# Tuning an antibody Fv against a DUF1737 domain-containing protein

This site asks a binder to handle opposite charges at close quarters. The target, a DUF1737 domain-containing protein from Pleomorphomonadaceae, offers a polar helix, basic side chains on a neighbouring strand, and acidic and aromatic groups towards its far end. There is little greasy surface to bury, so an antibody has to pair charges and satisfy polar groups as well as fill space.

All structures and outcomes here are computed, not measured. Whether an edit helps or hurts binding is a model's forecast that no experiment has checked.

Target sequence: MKLYRYLTGPDDSAFCHRVSQALSGGWELAGPATLVFDPVQGRVICGQPVMKEVPGEDYSPDIKLSDY

Starting antibody, heavy and light variable domains: VH: EVQLQQSGAELVKPGASVKLSCTASGFSIRFEIMHWVKQRPEKGLEWIGRISVLEENLKYDPKFQDKATITADTSSNTAYLQLSSLTSEDTAVYYCAGDGTGFLAYWGQGTTLTVSS VL: DIQMTQSPASLSASVGETVTITCRASGNIGNRVAWYQQKQGKSPQLLVYNADKLKDGVPSRFSGSGSGTQYSLKINSLQPEDFGSYYCQHGPYRSATFGGGTKLEIK

Here is the predicted structure of the unmutated complex.
């Protein structure tokens, strides 16, 4: 199966570490990063799409994506 | 230099609870995934579970879901394993390990737990 | 849940020989396999990750291979320091599972 995560977080080093943890776990970048200003919180929010192939399994809505 | 220092050996009675600690140096546990592993005498390795502070994620092997509680304290850079309702089957060495490459790249020295009446 | 079946359970070999330890998964796990060495009275140490990637500092006589459901650790030209137990593991992010282990004795 293919899995998708849209990782989001503040524009800080913790977000970069989250993406790096995903990459170390076998996720791949699935497109360009995005940045948006959140006017309610007054800060920049980053987004990074990531994708992973998991052979031999079928997708189920019960999957917890942070476990992969 | 990365090191995981585990708490000392424990001797406890059946039915009690115990809390084991694993203190990291050379890195922050906020940015690493911390794991716990059990090894009974002359037995293989059994994965207990993990904690990711960044993902706010806990996962346990189903065998340990009702036995183990994993926590972390980023201010002391320490991960904890609490074991409840101890029996003789809980007598083992318990390792903490850090997930540096998506696998268990850093290991503590182990803590021996003996459950004896 | 993925189960990892490791074989053989024990193995004796002489210094200079080549040995292979096998691990079979109950389902397809891609490259999400690691191999560990544990010497008597010591903590396990990571040797191979992602099926075939050697950890820095591990001697090149160690190699991992496999895909799908079958994976192997090969040790070329055994040295006296290679005896101990070896474990395969399916990666912790899906269903972290160790194989039963292989005790390697050197004669």
């Amino acid at each position: 199966m293919k899995l998708y995560r849209y990782l989001t977080g503040p524009d800080d080093s913790a977000f970069c570490h989250r993406v790096s943890q995903a990459l170390s776990g076998g996720w791949e970048l699935a497109g360009p990063a995005t940045l948006v200003f959140d006017p309610v919180q007054g800060r920049v929010i980053c987004g990074q799409p990531v994708m992973k192939e998991v052979p031999g399994e079928d997708y189920s809505p019960d999957i917890k994506l942070s476990d992969y | 230099e990365v090191q995981l220092q585990q708490s000392g050996a424990e001797l406890v009675k059946p039915g009690a609870s115990v809390k084991l600690s694993c203190t990291a140096s050379g890195f922050s546990i906020r940015f690493e995934i911390m794991h716990w592993v059990k090894q009974r005498p002359e037995k293989g390795l059994e994965w207990i579970g993990r904690i990711s502070v960044l993902e706010e994620n806990l996962k346990y092997d189903p065998k340990f879901q009702d036995k183990a509680t994993i926590t972390a304290d980023t201010s002391s850079n320490t991960a904890y394993l609490q074991l409840s309702s101890l029996t003789s089957e809980d007598t083992a060495v318990y390792y903490c390990a850090g997930d540096g490459t998506g696998f268990l790249a850093y290991w503590g020295q182990g803590t021996t737990l003996t459950v004896s009446s | 849940d993925i189960q990892m079946t490791q074989s053989p359970a024990s193995l004796s070999a002489s210094v200079g020989e080549t040995v292979t330890i096998t691990c079979r998964a109950s389902g397809n796990i891609g490259n999400r396999v690691a191999w560990y060495q544990q010497k008597q009275g010591k903590s396990p140490q990571l040797l191979v990750y992602n099926a075939d990637k050697l950890k820095d500092g591990v001697p090149s006589r160690f190699s991992g291979s496999g895909s799908g459901t079958q994976y192997s650790l090969k040790i070329n030209s055994l040295q006296p320091e290679d005896f101990g137990s070896y474990y395969c593991q399916h990666g912790p992010y899906r269903s972290a599972t160790f194989g039963g282990g292989t005790k390697l004795e050197i004669k």

Numbering runs sequentially along each chain. Binder residues are always labelled heavy or light.

In the starting model, heavy CDR-H1 and CDR-H2 cover the target helix around His17, Arg18 and Gln21. Heavy Glu55 forms salt bridges with target Arg5 and Arg18, and heavy Arg50 forms one with target Asp67. The light chain reaches target Gly25, Pro55, Glu57 and Tyr68, with a salt bridge from light Arg94 to target Glu57. This is the first baseline. Each candidate below is compared with the baseline of the moment.

## Heavy Leu54→Asp + light Tyr93→Ser

By the model's reckoning, the heavy Leu54→Asp + light Tyr93→Ser candidate is a weaker binder than the baseline, which stays. In the baseline, heavy Leu54 rests against target His17 and Arg18, while light Tyr93 covers target Gly25 and Tyr68. The new contacts cannot be placed reliably. A likely reason is lost contact surface, since both replacements are smaller and more polar.

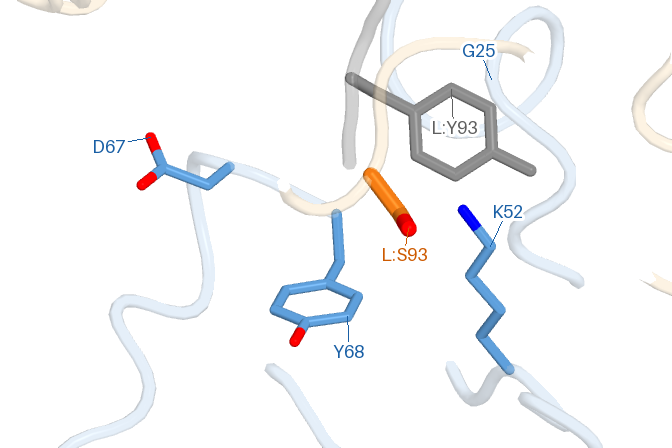
Close-up of light Tyr93→Ser laid onto the earlier pose, with target Gly25, Lys52, Asp67 and Tyr68; the old side chain is gray, the new one orange and the target's residues blue. In every panel, a dashed line is a polar contact in that particular model; the description keeps to bonds found in a majority of the models.

## Heavy Gly102→Pro + light Arg94→Tyr

Applied to this binder, heavy Gly102→Pro + light Arg94→Tyr is predicted to be detrimental to binding the target, and the baseline is kept. Heavy Gly102 only grazes target Ser24. Light Arg94 does more: it has a salt bridge with target Glu57, contact with target Tyr68, and a backbone-to-backbone hydrogen bond with target Asp67. The model offers no dependable new pose, but tyrosine has no positive charge to offer Glu57, which may be part of the cost.

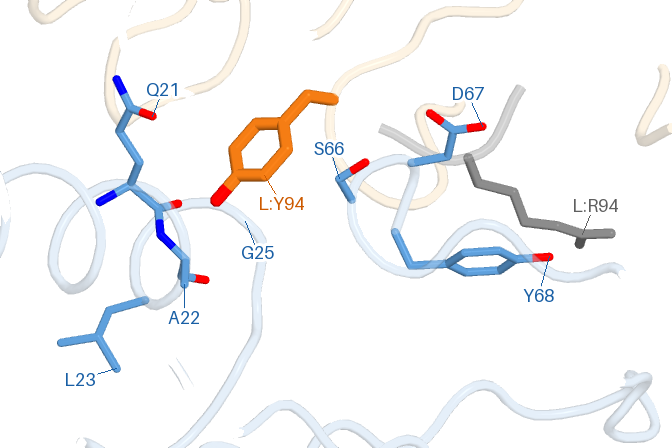
Close-up of light Arg94→Tyr laid onto the earlier pose, with target Gln21, Gly25, Asp67 and Tyr68 among the residues drawn.

## Light Arg32→Pro + light Tyr93→Ile

With light Arg32→Pro + light Tyr93→Ile installed, the binder is expected to prove inferior to the baseline, which is unchanged. Light Arg32 and light Tyr93 both sit against target Gly25, and the tyrosine also meets target Tyr68. How the replacements sit is uncertain. Isoleucine keeps some bulk but loses the aromatic ring, a plausible handicap beside Tyr68.

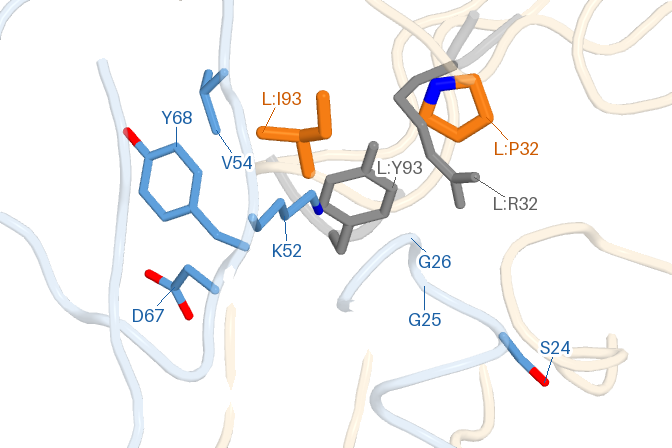
Close-up of light Tyr93→Ile and light Arg32→Pro laid onto the earlier pose, with target Gly25, Lys52, Asp67 and Tyr68 among the residues drawn.

## Heavy Ile33→Val + heavy Glu55→Asp

The model rates the heavy Ile33→Val + heavy Glu55→Asp candidate a weaker binder than the baseline, which carries on. Heavy Ile33 lies against target Gln21, and heavy Glu55 pairs with both target Arg5 and Arg18. Aspartate keeps the negative charge on a shorter side chain, so it perhaps serves the two arginines less well. The new contacts are not resolved with confidence.

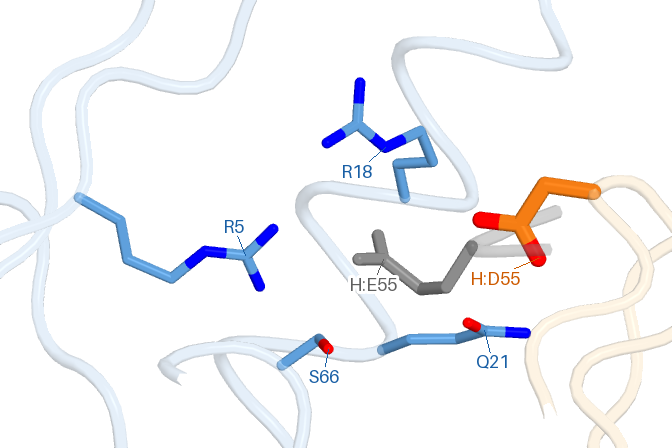
Close-up of heavy Glu55→Asp laid onto the earlier pose, with target Arg5, Arg18, Gln21 and Ser66.

## Heavy Glu55→Ile + heavy Asn57→Glu

Heavy Glu55→Ile + heavy Asn57→Glu is predicted to be detrimental to binding the target, so the baseline stands. Heavy Glu55 supplies the salt bridges to target Arg5 and Arg18; heavy Asn57 hydrogen-bonds to target Ser66 and Asp67. Although the new pose is unclear, the charges look poorly placed: a neutral residue now faces the arginines and an acid faces Asp67.

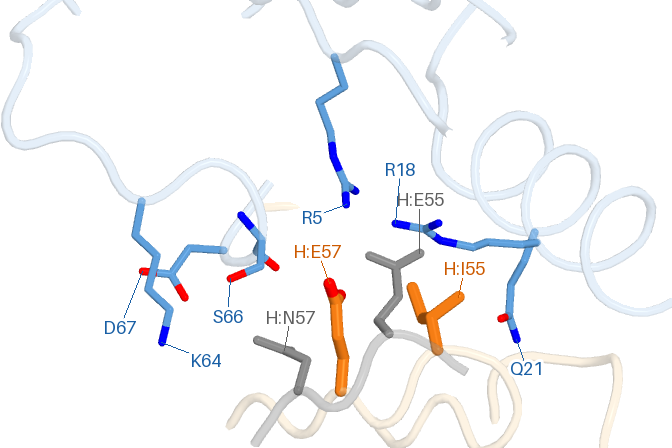
Close-up of heavy Asn57→Glu and heavy Glu55→Ile, with target Arg5, Arg18, Lys64 and Asp67 among the residues drawn.

## Heavy Arg30→Pro + light Gly30→Asp

With heavy Arg30→Pro + light Gly30→Asp in place, the model expects an inferior binder, and the baseline remains. Neither original residue does much at the interface: heavy Arg30 skims target Ala14 and light Gly30 skims target Pro55. With so little contact to lose and no trustworthy view of the replacements, the contacts don't explain this result.

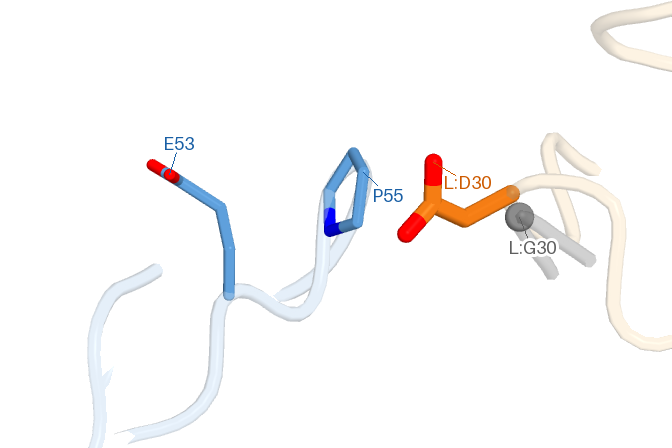
Close-up of light Gly30→Asp, with target Glu53 and Pro55.

## Heavy Phe31→Tyr + heavy Asn57→Asp

By the model's estimate, the heavy Phe31→Tyr + heavy Asn57→Asp candidate binds more weakly than the baseline, which is retained. Heavy Phe31 touches target Ala14 and His17, and its backbone hydrogen-bonds to target Gln21. Heavy Asn57 hydrogen-bonds to target Ser66 and Asp67. The new poses are unreliable, but an aspartate at heavy 57 would put two negative charges near each other, a possible source of repulsion.

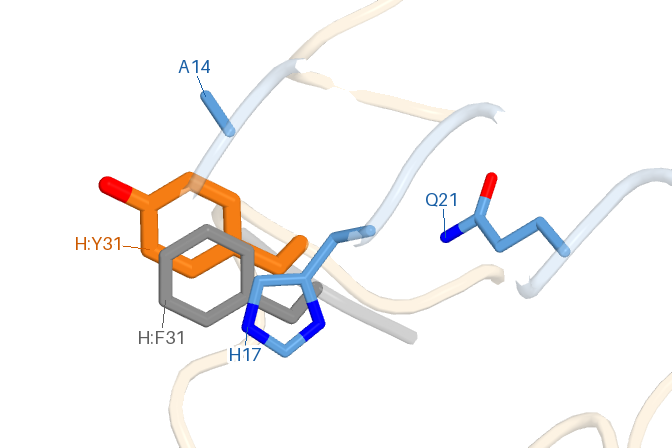
Close-up of heavy Phe31→Tyr laid onto the earlier pose, with target Ala14, His17 and Gln21.

## Light Arg32→Tyr + light Tyr93→Arg

Applied to this binder, light Arg32→Tyr + light Tyr93→Arg is predicted to be beneficial for binding the target, and the candidate becomes the new baseline. Light Arg32 had rested on target Gly25; light Tyr32 instead lies against target Lys52, and its side chain hydrogen-bonds to the backbone of target Glu53. Light Tyr93 gives up its contacts with target Gly25 and Tyr68, and light Arg93 has no lasting contact in this model. The new tyrosine contacts may account for the gain, but the two edits are not separated.

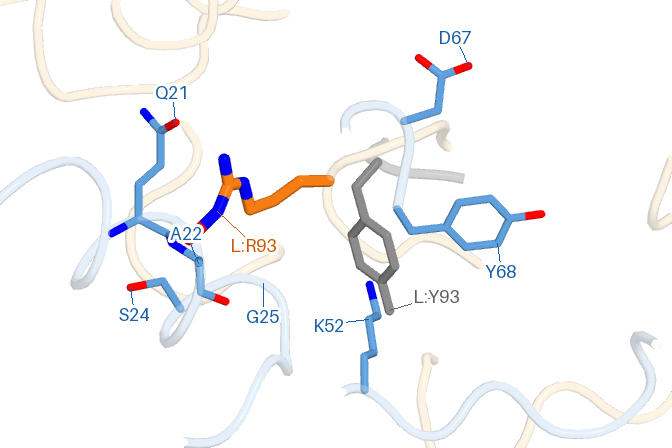
Close-up of light Tyr93→Arg, with target Gly25, Lys52, Asp67 and Tyr68 among the residues drawn.

## Light Ile29→Phe + light Tyr32→Thr

With light Ile29→Phe + light Tyr32→Thr installed, the binder is predicted to prove inferior to the baseline, which holds. Light Phe29 gains contact with target Gly56, where light Ile29 had only brushed target Pro55. Light Thr32 loses the contacts tyrosine made with target Lys52 and Glu53, and light Asn28 leaves target Pro55. Threonine is probably too small to replace the tyrosine.

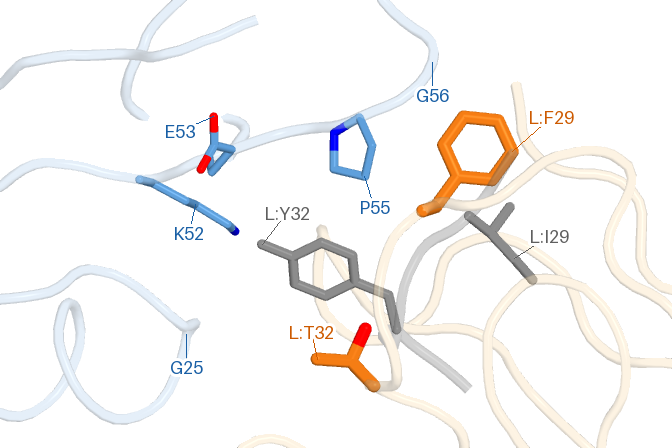
Close-up of light Tyr32→Thr and light Ile29→Phe, with target Lys52, Glu53, Pro55 and Gly56 among the residues drawn.

## Heavy Ser52→Ala + light Gly30→Leu

The model judges the heavy Ser52→Ala + light Gly30→Leu candidate a far weaker binder than the baseline, which is kept. Heavy Ser52 hydrogen-bonds to target Gln21, while light Gly30 has only marginal contact with target Pro55. The edited contacts are not predicted reliably. Alanine cannot make a side-chain hydrogen bond, which may explain part of the large drop.

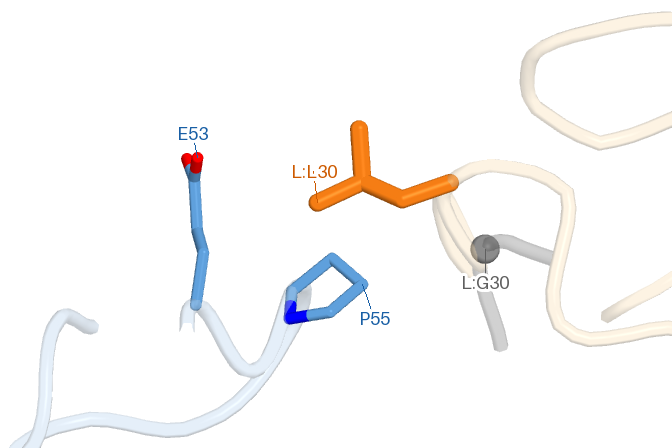
Close-up of light Gly30→Leu, with target Glu53 and Pro55.

## Heavy Phe31→Tyr + heavy Ser52→Asn + light Pro92→Val

Heavy Phe31→Tyr + heavy Ser52→Asn + light Pro92→Val is predicted to be beneficial for binding the target, and all three edits enter the new baseline. Heavy Tyr31 stays against target His17, and its backbone now hydrogen-bonds to target Gln21. Heavy Asn52 preserves the hydrogen bond to Gln21. The backbone of light Val92 hydrogen-bonds to target Lys52, which light Pro92 had barely met, and light Arg94 gains a hydrogen bond to target Ser24. A valine backbone has an N–H that proline lacks, which may help here, but the edits' contributions cannot be divided.

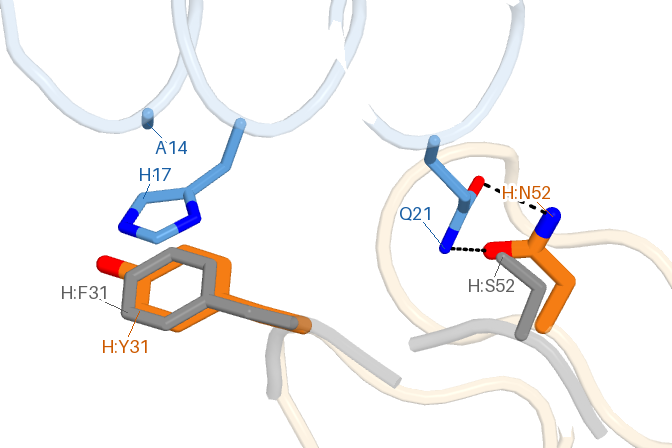
Close-up of heavy Phe31→Tyr and heavy Ser52→Asn, with target Ala14, His17 and Gln21.

## Heavy Leu54→Val + heavy Thr101→Val + light Arg94→Lys

With heavy Leu54→Val + heavy Thr101→Val + light Arg94→Lys installed, the model expects a far inferior binder, and the baseline stays. Heavy Val54 keeps target Arg18 but loses His17; heavy 101 just skims target Ser24 either way. In the current baseline, light Arg94 hydrogen-bonds to Ser24 and the backbone of target Gln21. Light Lys94 loses both and takes up a salt bridge with target Glu57, while light Arg93 loses its own salt bridge there. Heavy Arg50 also drops its hydrogen bond to the backbone of target Asp67. Lysine keeps the charge but has fewer hydrogen-bonding groups, a likely disadvantage.

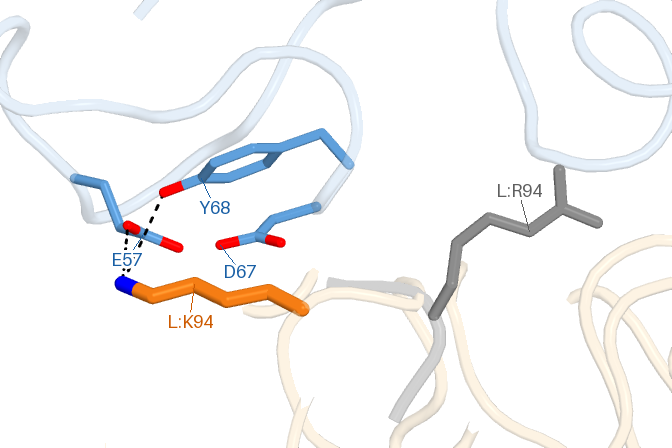
Close-up of light Arg94→Lys, the old binder laid onto the new pose, with target Glu57, Asp67 and Tyr68.

## Heavy Gly102→Leu + light Arg94→Ala

By the model's reckoning, the heavy Gly102→Leu + light Arg94→Ala candidate is a far weaker binder than the baseline, which is unchanged. Heavy Gly102 trades a backbone-to-backbone hydrogen bond with target Ser24 for leucine's contact with target Gly25. Light Ala94 still meets target Tyr68 but loses the arginine's hydrogen bonds to Ser24 and the backbone of target Gln21. The hydrogen bond from light Val92 to target Lys52 and the salt bridge from heavy Lys59 to target Asp67 also vanish. A new hydrogen bond from heavy Arg50 to the backbone of target Ser66 apparently does not compensate. Alanine's lack of polar side-chain groups is a plausible contributor.

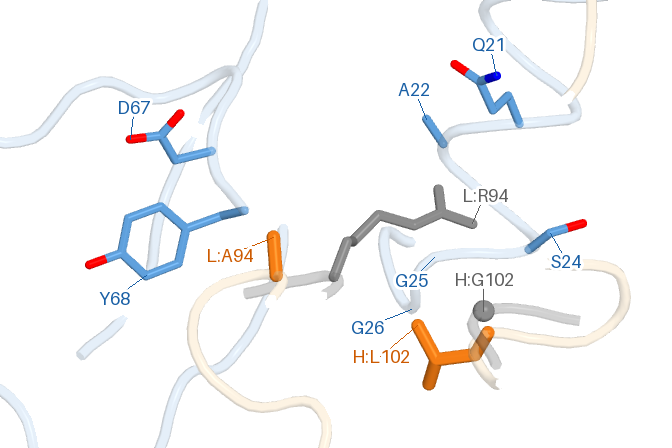
Close-up of light Arg94→Ala and heavy Gly102→Leu, with target Gln21, Ser24, Gly25 and Tyr68 among the residues drawn.

## Heavy Arg50→Ser + light Arg93→Asn

Applied to this binder, heavy Arg50→Ser + light Arg93→Asn is predicted to be detrimental to binding the target, and the baseline persists. Heavy Ser50 makes no stable contact, losing arginine's hydrogen bond to the backbone of target Asp67. Light Asn93 still touches target Tyr68 but lacks the hydrogen bond to it and the salt bridge with target Glu57. Light Arg94 also loses contact with target Ser24 and Gly25. Removing two positive charges near an acidic patch probably hurts.

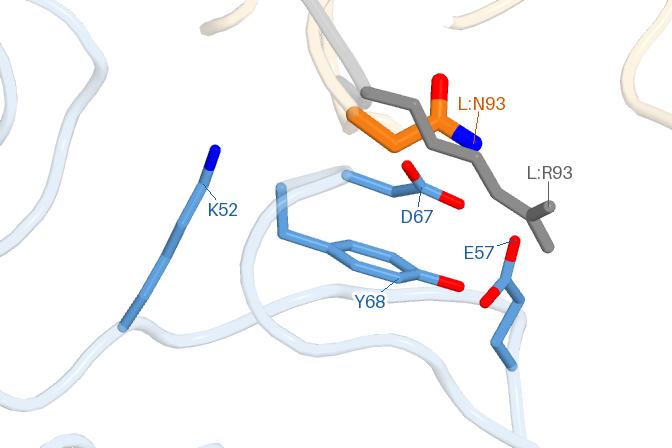
Close-up of light Arg93→Asn, with target Lys52, Glu57, Asp67 and Tyr68.

## Heavy Asn52→Thr + heavy Glu55→Met + heavy Asn57→Asp

With heavy Asn52→Thr + heavy Glu55→Met + heavy Asn57→Asp installed, the binder is forecast to prove far inferior to the baseline, which remains. Heavy Asn52 hydrogen-bonds to target Gln21, heavy Glu55 pairs with target Arg5 and Arg18, and heavy Asn57 hydrogen-bonds to target Ser66 and Asp67. The replacements cannot be positioned confidently. Methionine has no charge for the two arginines, a likely part of the loss.

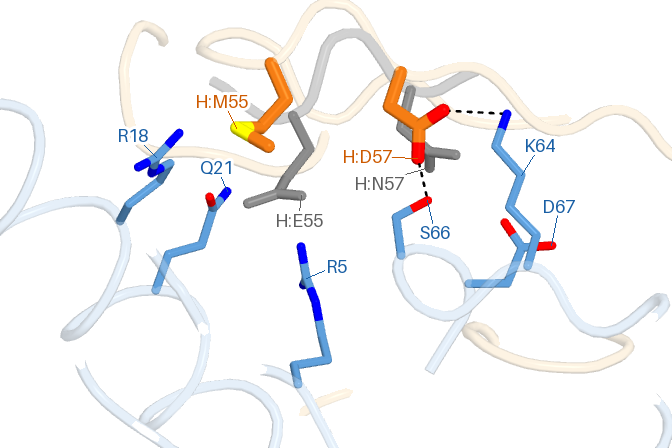
Close-up of heavy Glu55→Met and heavy Asn57→Asp, with target Arg5, Arg18, Ser66 and Asp67 among the residues drawn.

## Heavy Tyr31→Ile + heavy Arg50→Ile + light Arg93→Phe

The heavy Tyr31→Ile + heavy Arg50→Ile + light Arg93→Phe candidate is, by prediction, a far weaker binder than the baseline, which stays in place. The originals supply contact with target His17, a hydrogen bond to the backbone of target Asp67, and a salt bridge with target Glu57, respectively. No convincing new pose emerges. Exchanging two arginines for uncharged residues next to acidic groups is the simplest suspect.

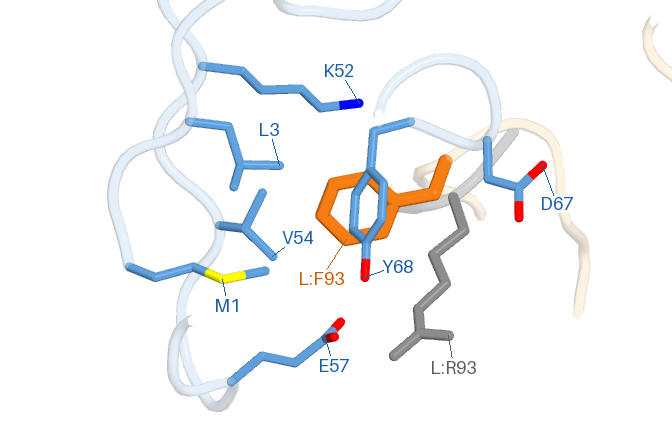
Close-up of light Arg93→Phe laid onto the earlier pose, with target Lys52, Glu57, Asp67 and Tyr68 among the residues drawn.

## Heavy Tyr31→Thr + light Ile29→Val + light Arg93→Ser

Heavy Tyr31→Thr + light Ile29→Val + light Arg93→Ser is predicted to be detrimental to binding the target, leaving the baseline as it is. Heavy Thr31 keeps the contact with target His17 and the backbone hydrogen bond to target Gln21, and light Val29 still only grazes target Pro55. The clearer change is at light 93, where serine loses the salt bridge with target Glu57 and the hydrogen bond to target Tyr68. The missing charge is a reasonable, unproven explanation.

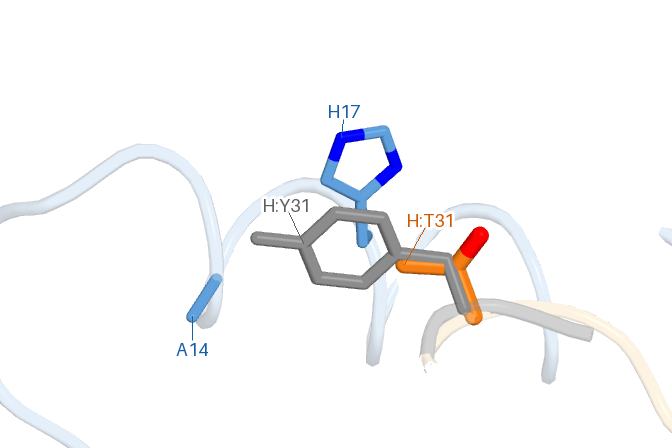
Close-up of heavy Tyr31→Thr, with target Ala14 and His17.

## Heavy Glu32→Lys + heavy Val53→Leu

With heavy Glu32→Lys + heavy Val53→Leu installed, the binder is predicted to prove superior to the baseline, and it takes over that role. Heavy 32 only skims target Gln21 before and after, and heavy 53 has no steady contact in either form. Light Arg94 even loses its hydrogen bond to target Ser24. The contacts therefore do not explain the gain.

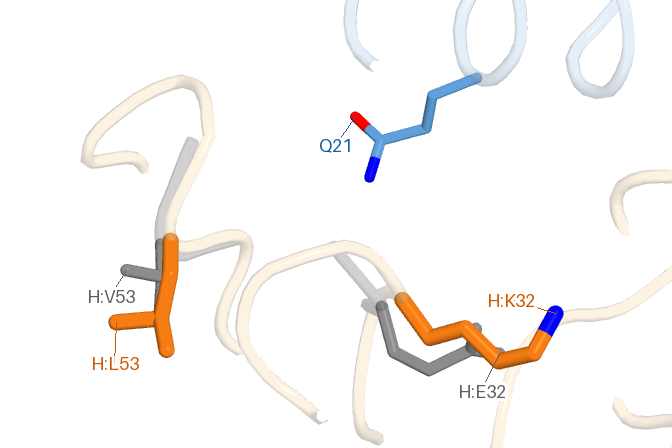
Close-up of heavy Glu32→Lys and heavy Val53→Leu, with target Gln21.

## The resulting design

This last baseline is the best design overall. It combines heavy Phe31→Tyr, Glu32→Lys, Ser52→Asn and Val53→Leu with light Arg32→Tyr, Pro92→Val and Tyr93→Arg. It is predicted to bind far better than the starting antibody, though confidence in its modelled interface is only moderate.

Final antibody, heavy and light variable domains: VH: EVQLQQSGAELVKPGASVKLSCTASGFSIRYKIMHWVKQRPEKGLEWIGRINLLEENLKYDPKFQDKATITADTSSNTAYLQLSSLTSEDTAVYYCAGDGTGFLAYWGQGTTLTVSS VL: DIQMTQSPASLSASVGETVTITCRASGNIGNYVAWYQQKQGKSPQLLVYNADKLKDGVPSRFSGSGSGTQYSLKINSLQPEDFGSYYCQHGVRRSATFGGGTKLEIK

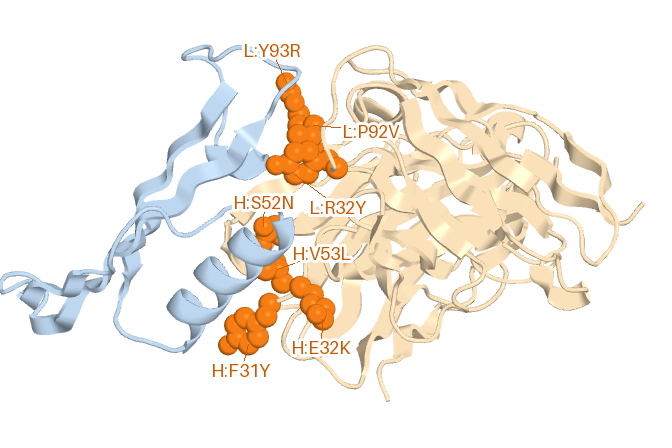
The whole final complex, with the target pale blue, the binder pale orange and the side chains that differ from the start shown as orange spheres.

## What this target wants from a binder

The predictions favor charge matching at both ends of the site. Heavy 55 wants a glutamate for target Arg5 and Arg18: aspartate, isoleucine and methionine all appear in weaker candidates. Near the target's acidic residues, arginine is favored at heavy 50 and at light 93 and 94. Lysine at light 94 keeps the charge, yet still belongs to a much weaker candidate.

Between these ends, polar fit matters. Heavy 52 favors a side chain that can hydrogen-bond to target Gln21, with asparagine in the best design; threonine, also polar, features in a much weaker candidate, so polarity alone may not suffice. Heavy 57 favors neutral asparagine, and acids near target Asp67 are best avoided.

For shape, leucine is favored at heavy 54 against target His17 and Arg18, and tyrosine at light 32 against target Lys52 and Glu53. Tyrosine at heavy 31 is a more tentative choice: it appears in both weaker and stronger candidates, and threonine keeps the same listed contacts. Glycine looks safest at heavy 102 and light 30.

These lessons carry a shared doubt. Every candidate combines edits, so no position's effect is isolated, and the benefit of heavy Lys32 with Leu53 remains unexplained. Testing those edits singly would be the natural next step.